# Reading a Nanobody Interface on a Pyridoxamine 5'-Phosphate Oxidase-Like Domain

The surface in question is a mixed one. On one side lies a helical stretch of the target, with Q91, A92, E95, I96, K98 and I99. Beside it are strand residues H35, L36 and E120, and a loop formed by G37, S38 and P39. Greasy, polar and charged groups sit close together. The target is a pyridoxamine 5'-phosphate oxidase N-terminal domain-containing protein from a candidate-phylum bacterium.

Target sequence: MDQKVLEFLRKERVCSLTTLLKDGTPHSAAMHFSHLGSPLAFYFSADKAGSKCEDLLDGIPKKAAVVVGFSEEEWITLQMEGKIQVVSDPQAVAEIKKIHYVKNPSSKEFESDPGTIFLEFTPTWWRYTDFNINPPTIVSSKNG

The binder is a nanobody, a single antibody domain that reaches its target mainly through three loops, CDR1, CDR2 and CDR3. Residues are numbered sequentially along each chain.

Starting nanobody: EVQLVESGGGLVQAGGSLRLSCVASGIDISLHYIAWYRQPPGNERDWVATILYEQIDYADSVKGRFTVSRDNAKNTLYLQMNSLEPEDTATYYCWDLSYRIWGQGTLVTVSS

Predicted starting complex, target first:
Amino acid sequence: MDQKVLEFLRKERVCSLTTLLKDGTPHSAAMHFSHLGSPLAFYFSADKAGSKCEDLLDGIPKKAAVVVGFSEEEWITLQMEGKIQVVSDPQAVAEIKKIHYVKNPSSKEFESDPGTIFLEFTPTWWRYTDFNINPPTIVSSKNG
Amino acid sequence: EVQLVESGGGLVQAGGSLRLSCVASGIDISLHYIAWYRQPPGNERDWVATILYEQIDYADSVKGRFTVSRDNAKNTLYLQMNSLEPEDTATYYCWDLSYRIWGQGTLVTVSS
């Protein structure tokens, strides 16, 4: 994973997450995120009753998309396509909480809510673009 | 193909020290979120410590006594355990978050 992309992700805390509803309708929401860089993975705290989770509760990975970086002041964006699923492994949830709540302390107030679940997004494709450089710097996932 | 193998367990007197090893294959251990867990006889697995890059966190029960370190050239994570107490008796495991993979464990027995 390119250091520029990892540095960008460490600085950013909010993304747009798009999931599919049961009828196939795209549903987008602003989400606080956390991440690991190798392999690249993203984590979200969510309410299982929320619309974004409507088709996720069977535990099967589903299509999703994530965008990080949409500020007109920074001119940097990361576009991602991949799969999202509920994290069911209790050890994984416990460790993801440590990562996620360090980055996003405000999310911790919902930790004890019985509806709180964690989602893991695994990109299958991504593209980082930095428009501050001419020509723009582009780094993407390779297939492999 | 991703594997974690723990070693270094054994019998030690209370107050003694042991160093456990977790050797990884199929991953670069310096880039992964790895946790140490332990399972006391007849009990559930308890979290001990985690490492991701330079960030290391410890359970309150082991702070000041246990130290995590890493040798990147050997792709090995270490758990240095000092001032061992009988309640530290357990099978110790390393675990990788990304692949959800446990090692087979190494038994530590602390006699009083």
């Amino acid at each position: 994973m390119d250091q520029k992309v990892l540095e960008f992700l460490r600085k950013e805390r909010v993304c747009s997450l798009t999931t599919l509803l049961k009828d196939g309708t795209p549903h987008s929401a602003a989400m606080h995120f956390s991440h690991l860089g190798s392999p690249l993975a993203f984590y979200f705290s969510a309410d299982k009753a929320g619309s974004k989770c409507e088709d996720l509760l069977d535990g099967i990975p589903k299509k999703a998309a994530v965008v990080v970086g949409f500020s007109e002041e920074e001119w940097i964006t990361l576009q991602m396509e991949g799969k999202i699923q509920v994290v069911s492994d209790p050890q994984a949830v416990a460790e993801i909480k440590k990562i996620h709540y360090v980055k996003n302390p405000s999310s911790k107030e919902f930790e004890s809510d019985p509806g709180t679940i964690f989602l893991e997004f695994t990109p299958t494709w991504w593209r980082y673009t930095d428009f501050n450089i001419n020509p723009p710097t582009i780094v993407s996932s390779k297939n492999g | 193909e991703v594997q974690l193998v723990e070693s270094g367990g054994g019998l030690v007197q209370a107050g003694g020290s042991l160093r456990l090893s977790c050797v990884a294959s199929g991953i670069d251990i310096s880039l992964h979120y790895i946790a140490w867990y332990r399972q006391p006889p007849g009990n559930e697995r308890d979290w001990v410590a985690t490492i991701l890059y330079e960030q290391i966190d410890y359970a309150d029960s082991v702070k000041g006594r246990f130290t995590v370190s890493r040798d990147n050239a050997k792709n090995t994570l270490y758990l240095q355990m000092n001032s061992l107490e009988p309640e530290d008796t357990a099978t110790y495991y390393c675990w990788d978050l990304s692949y959800r993979i446990w090692g087979q464990g190494t038994l530590v027995t602390v006699s009083s």

All the structures and binding outcomes below are computed; none has been measured.

In the starting model, CDR1 places L31 and H32 at the target's S38, and Y33 against L36, E95 and I99. CDR2 offers L52 to L36. CDR3 brings W95 to Q91, A92 and E95, L97 to L36, A92 and I96, and R100 to E120 in a salt bridge. Framework residues Y37, W47 and W102 also touch the helical stretch.

Each trial changes the parent sequence, meaning the best design so far. A mutation is carried forward only if predicted binding improves.

## T50A and L52Y

Could you possibly give a verdict on T50A with L52Y, both in CDR2: a help, a hindrance, or neither for binding the target?

A help: predicted binding improves plainly, and both mutations enter the parent sequence. T50 only grazed the target's E95 and K98, and A50 has no steady contact. L52 lay on L36; Y52 keeps that contact, adds I99, and hydrogen-bonds to the backbone of H35. Nearby, binder residues Y53 and E54 now engage the target's R10. A likely reason is that tyrosine combines a greasy ring with a polar hydroxyl, though this trial alone cannot divide the credit.

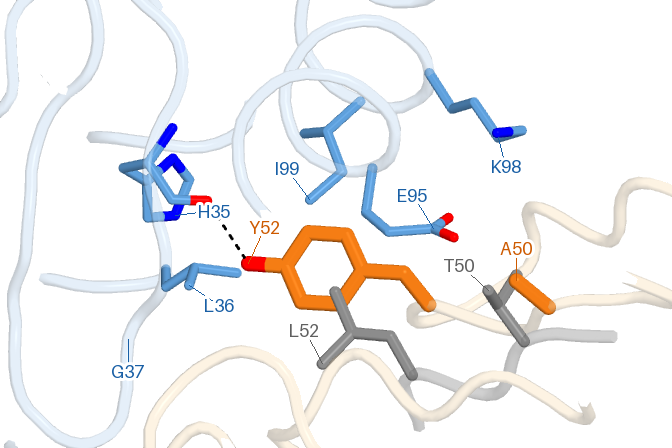
T50A and L52Y in close-up, with the old side chains gray, the new ones orange, and target residues H35, L36, G37, E95, K98 and I99 blue. Throughout, dashed lines are the polar contacts of just the one model drawn; only those that persist from model to model count as bonds in the text.

## L31G

In which direction does L31G, in CDR1, push binding?

Nowhere; it stays put, with predicted binding about the same, so the parent sequence keeps L31. The leucine rested on the target's L6 and S38. Glycine has no side chain to do so, but its backbone hydrogen-bonds with the backbone of G37. The new bond may roughly repay the lost greasy contact.

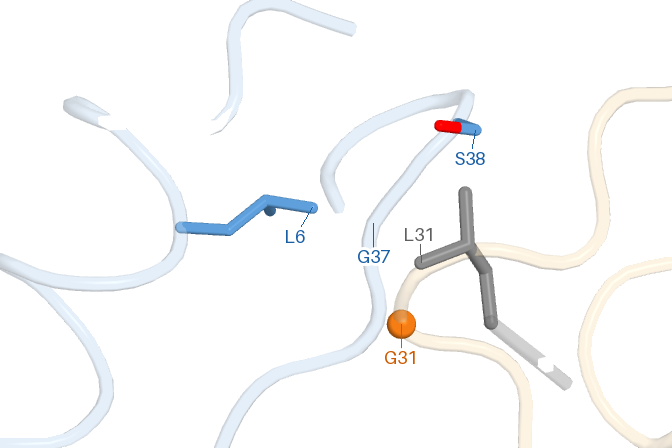
L31G in close-up, with target residues L6, G37 and S38.

## Y52L

Characterise the effect of Y52L on binding to the target.

Unfavourable: predicted binding suffers badly, and Y52 stays. This trial restores the original leucine while leaving A50 in place, so it tests position 52 by itself. L52 still covers the target's L36 and I99, but the hydrogen bond to the backbone of H35 is gone. Since the greasy contacts survive, the tyrosine's polar group probably matters here.

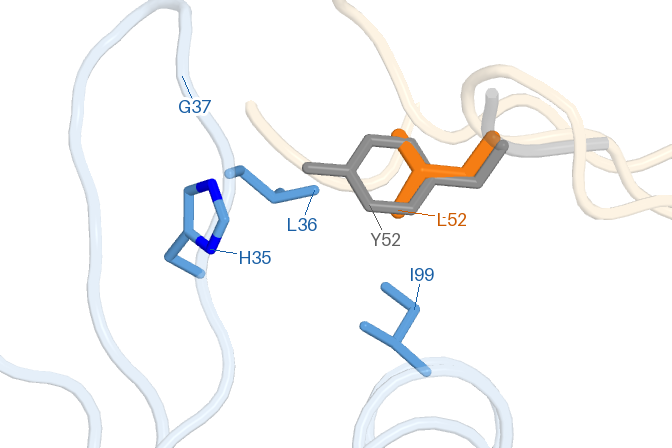
Y52L in close-up, with target residues H35, L36, G37 and I99.

## R100V

Rate R100V, in CDR3: helps, hurts, or neutral?

Hurts: the predicted loss is large, and the parent sequence is unchanged. R100 lies along the target's A92 and forms a salt bridge with E120. The model cannot place V100 reliably, so its own contacts are unknown. Even so, valine carries no charge and cannot replace the salt bridge, which probably accounts for at least part of the loss.

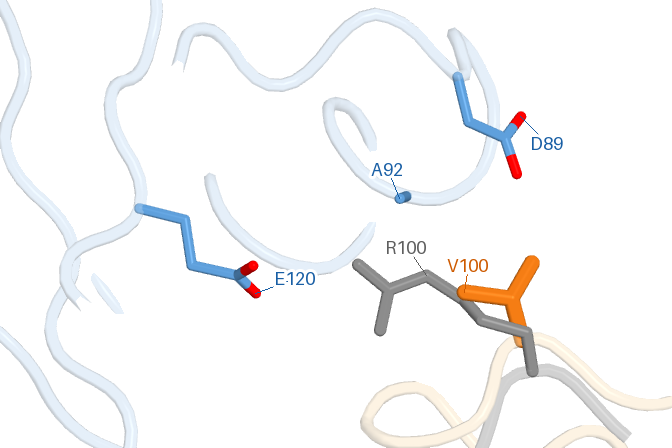
R100V in close-up, with target residues D89, A92 and E120.

## W95Q and S98Y

Should W95Q with S98Y, both in CDR3, go into the affinity-maturation round?

No; the pair seems to undermine binding, with a large predicted drop, and neither mutation is kept. In the parent sequence, W95 covers the target's Q91 and E95, while S98 hydrogen-bonds to the backbone of S38. Neither replacement settles into a dependable position. Glutamine lacks tryptophan's broad aromatic surface, which may contribute, but the trial cannot say which mutation does the harm.

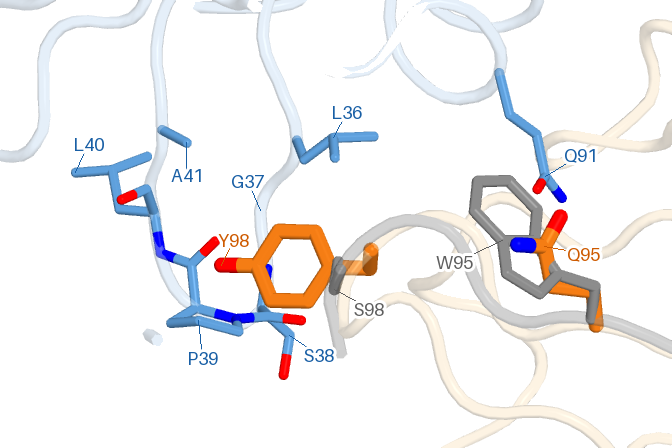
W95Q and S98Y laid onto the earlier design's pose, with target residues L36, G37, S38, P39, L40, A41 and Q91.

## E54W

Could you possibly give a verdict on E54W, in CDR2: a help, a hindrance, or neither for binding the target?

A hindrance: predicted binding is plainly worse, and E54 remains. The glutamate forms a salt bridge with the target's R10. W54 lies against the same arginine but has no negative charge to offer it, and the neighbouring Y53 loses its own contact there. The lost charge pairing is the likeliest reason.

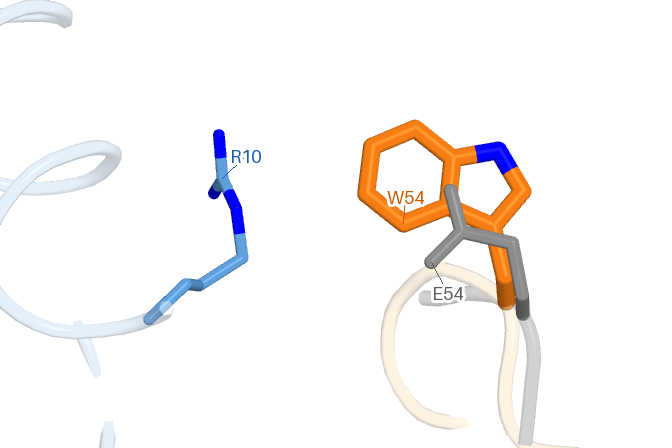
E54W in close-up, with target residue R10.

## Y99Q

In which direction does Y99Q, in CDR3, push binding?

Downward: the model predicts a plain loss, so Y99 stays. The tyrosine sits against the target's P39, and Q99 scarcely reaches it. Elsewhere, S98 gives up its hydrogen bond to the backbone of S38, while W95 picks up A92. Glutamine has no aromatic ring to lay against proline, which may explain the decline.

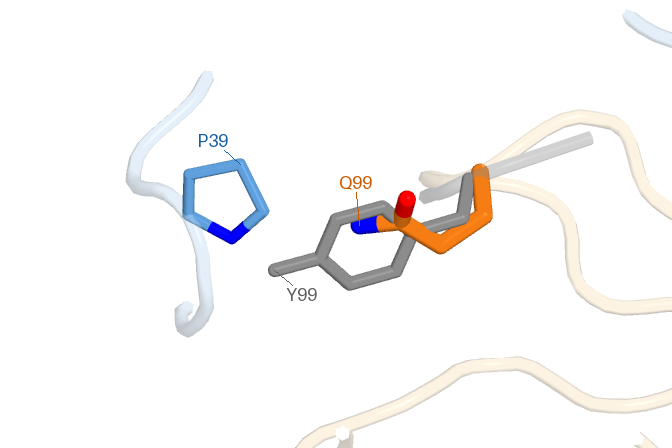
Y99Q in close-up, with target residue P39.

## Y33K

Characterise the effect of Y33K, in CDR1, on binding to the target.

Unfavourable: predicted binding suffers heavily, and Y33 is retained. The contacts alone would not suggest this. Y33 lies on the target's E95 and I99 and hydrogen-bonds to E95; K33 touches the same two residues and turns the hydrogen bond into a salt bridge. The loss of the aromatic ring may be what costs so much, but the listed contacts do not settle it.

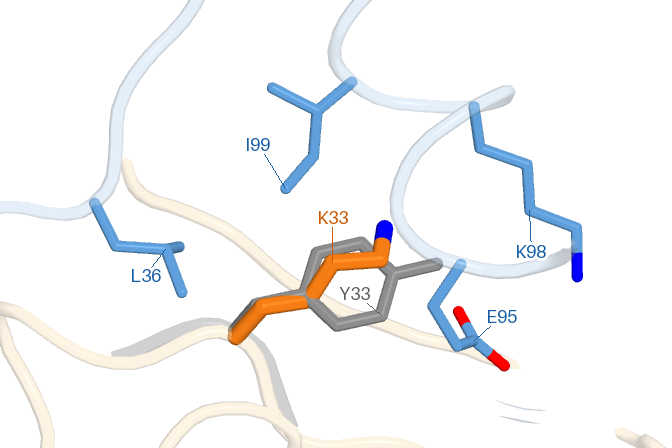
Y33K in close-up, with target residues L36, E95, K98 and I99.

## Y99K

Rate Y99K: helps, hurts, or neutral?

Hurts: a large predicted loss, deeper than that of Y99Q, and the parent sequence stands. Yet K99 still rests on the target's P39, as Y99 did. Like glutamine, lysine lacks an aromatic ring, which may be the shared weakness. Nothing in the contacts shows why lysine fares worse of the two.

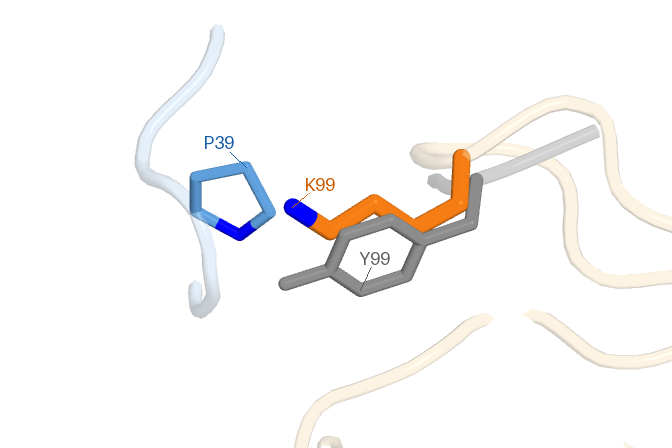
Y99K in close-up, with target residue P39.

## Y53D

Should Y53D, in CDR2, go into the affinity-maturation round?

Optional; predicted binding seems unaffected, and the parent sequence keeps Y53. The tyrosine lies against the target's R10, whereas D53 forms a salt bridge with it. At the same time, E54 lets go of its own salt bridge to R10. One charge pairing appears to replace another, which may be why the balance barely moves.

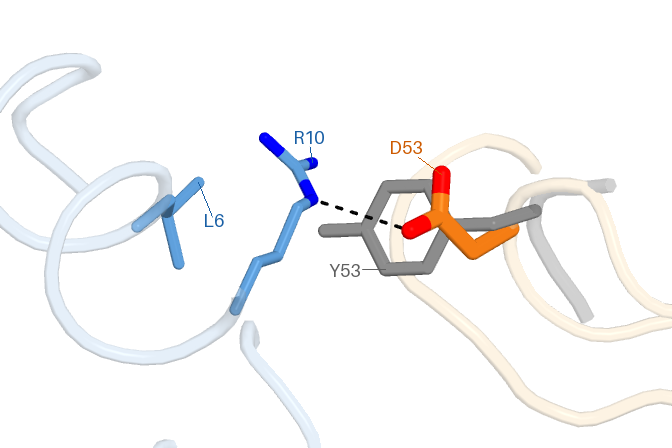
Y53D in close-up, with target residues L6 and R10.

## L97Y

Could you possibly give a verdict on L97Y, in CDR3: a help, a hindrance, or neither for binding the target?

A hindrance, and a large one by prediction; L97 stays. The leucine nestles among the target's L36, A92, E95 and I96, a mostly greasy setting. The model gives no trustworthy position for Y97. Tyrosine is bulkier and more polar than leucine, so it may simply suit this spot poorly.

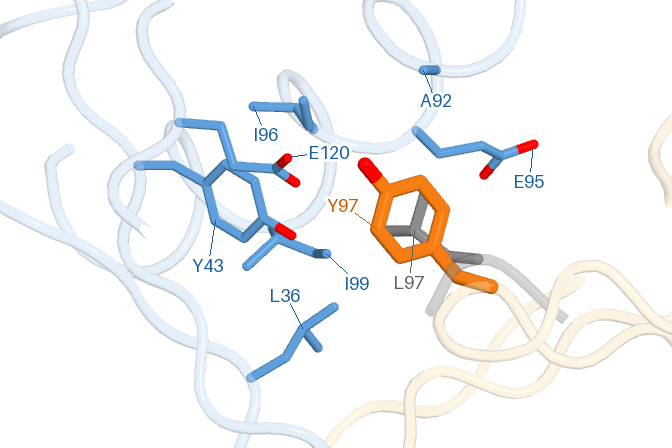
L97Y in close-up, with target residues L36, Y43, A92, E95, I96, I99 and E120.

## Y33I and Y99K

In which direction does Y33I, in CDR1, combined with Y99K, in CDR3, push binding?

Downward, by a large predicted margin, so both tyrosines remain. I33 touches the target's L36 and I99 but gives up E95, including the hydrogen bond. K99 now has no steady contact, where Y99 met P39. Isoleucine cannot make the side-chain hydrogen bond that tyrosine made, but Y99K is already predicted to be very harmful alone, so the cost of Y33I stays unknown.

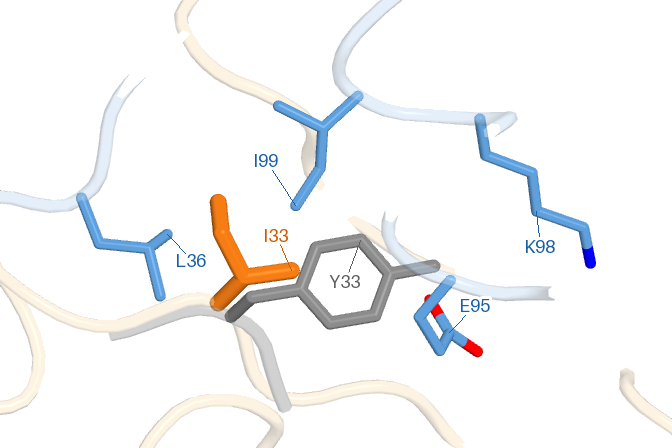
Y33I in close-up, from the trial that pairs it with Y99K, with target residues L36, E95, K98 and I99.

## Y53E

Characterise the effect of Y53E on binding to the target.

Favourable: predicted binding improves plainly, and E53 joins the parent sequence. Y53 only lay against the target's R10; E53 does that and forms a salt bridge as well. E54 again releases R10, just as it did with Y53D. The difference may lie in length: glutamate is longer than aspartate, and here it both covers and pairs with the arginine, while D53 only paired with it.

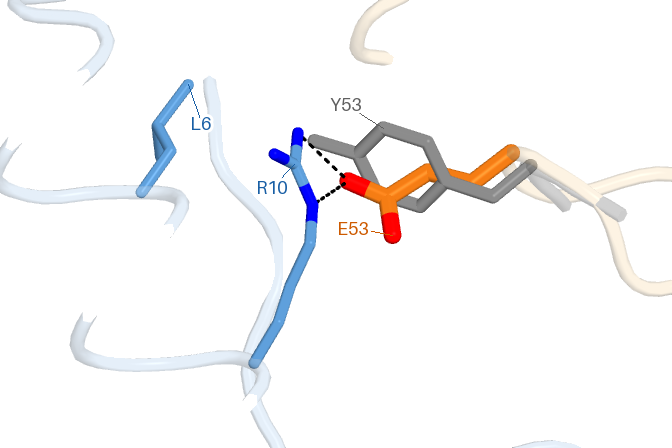
Y53E in close-up, with target residues L6 and R10.

## D57W

Rate D57W, in CDR2: helps, hurts, or neutral?

Helps: a plain predicted gain, and W57 enters the parent sequence. D57 hardly met the target's K98, while W57 covers both K98 and V102. Y33 also gains contact with K98. In exchange, Y52 and Q55 lose hydrogen bonds to the backbones of G37 and K98. The large aromatic surface of tryptophan probably outweighs those losses.

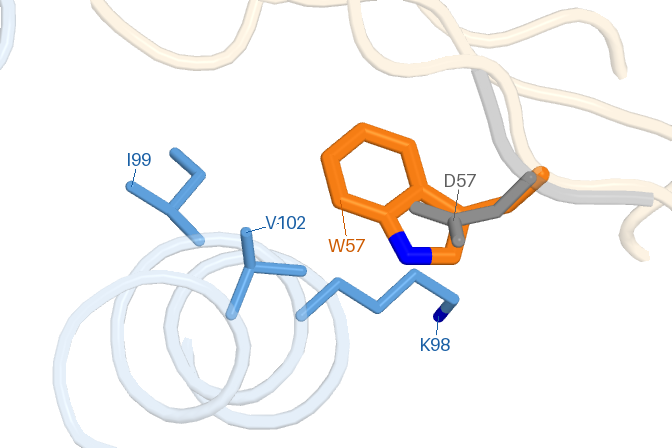
D57W in close-up, with target residues K98, I99 and V102.

## L97V and S98E

Should L97V with S98E, both in CDR3, go into the affinity-maturation round?

No; together they seem to undermine binding, with a large predicted loss, and the parent sequence is unchanged. L97 fills a greasy spot by the target's L36, A92 and I96, and S98 only skims L36, S38 and P39. Neither new side chain can be positioned with confidence. Valine is smaller than leucine and may fill the spot less well, but the share owed to S98E cannot be separated.

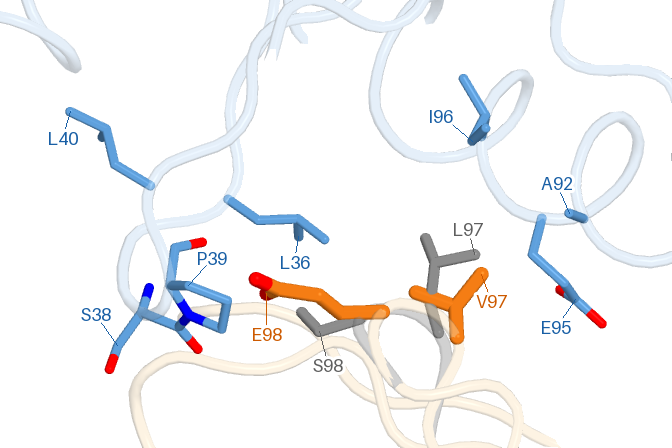
L97V and S98E laid onto the earlier design's pose, with target residues L36, S38, P39, L40, A92, E95 and I96.

## The resulting design

The best design carries T50A, L52Y, Y53E and D57W, and its predicted binding is far better than that of the starting nanobody.

Final nanobody: EVQLVESGGGLVQAGGSLRLSCVASGIDISLHYIAWYRQPPGNERDWVAAIYEEQIWYADSVKGRFTVSRDNAKNTLYLQMNSLEPEDTATYYCWDLSYRIWGQGTLVTVSS

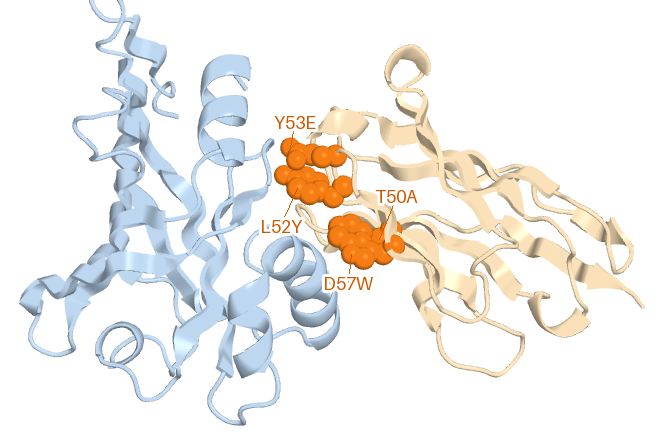
The whole final complex, with the target pale blue, the binder pale orange, and the side chains that differ from the start shown as orange spheres.

## What this target wants from a binder

The predictions favor a CDR2 that matches each part of its surroundings. Position 52 wants a tyrosine, which covers L36 and I99 and hydrogen-bonds to the backbone of H35; leucine keeps the greasy contact and still loses heavily. Position 53 does best with glutamate facing R10, while aspartate only equals tyrosine. An acid at 54 was better than tryptophan while Y53 was present, but E54 no longer pairs with R10 once E53 does. Position 57 favors tryptophan over K98 and V102. The value of T50A alone is untested.

In CDR3, R100 is best kept for its salt bridge with E120, and L97 for the greasy spot between L36, A92 and I96. Tyrosine fails at 97; valine failed only alongside S98E. Position 99 favors tyrosine against P39, with glutamine worse and lysine worse still. W95 and S98 are safest left alone, although their changes were tested only in company.

In CDR1, Y33 deserves protection: lysine is costly even with a salt bridge to E95, and isoleucine was never tried alone. Position 31 is more forgiving, since glycine does about as well as leucine. Framework residues Y37, W47 and W102 also touch the helical stretch, but no trial tests them.

The broad lesson is to offer acid to R10, a positive charge to E120, and well-fitted greasy or aromatic side chains to the surfaces between. What to avoid is trading away an aromatic ring at 33 or 99 merely because the replacement still makes contact.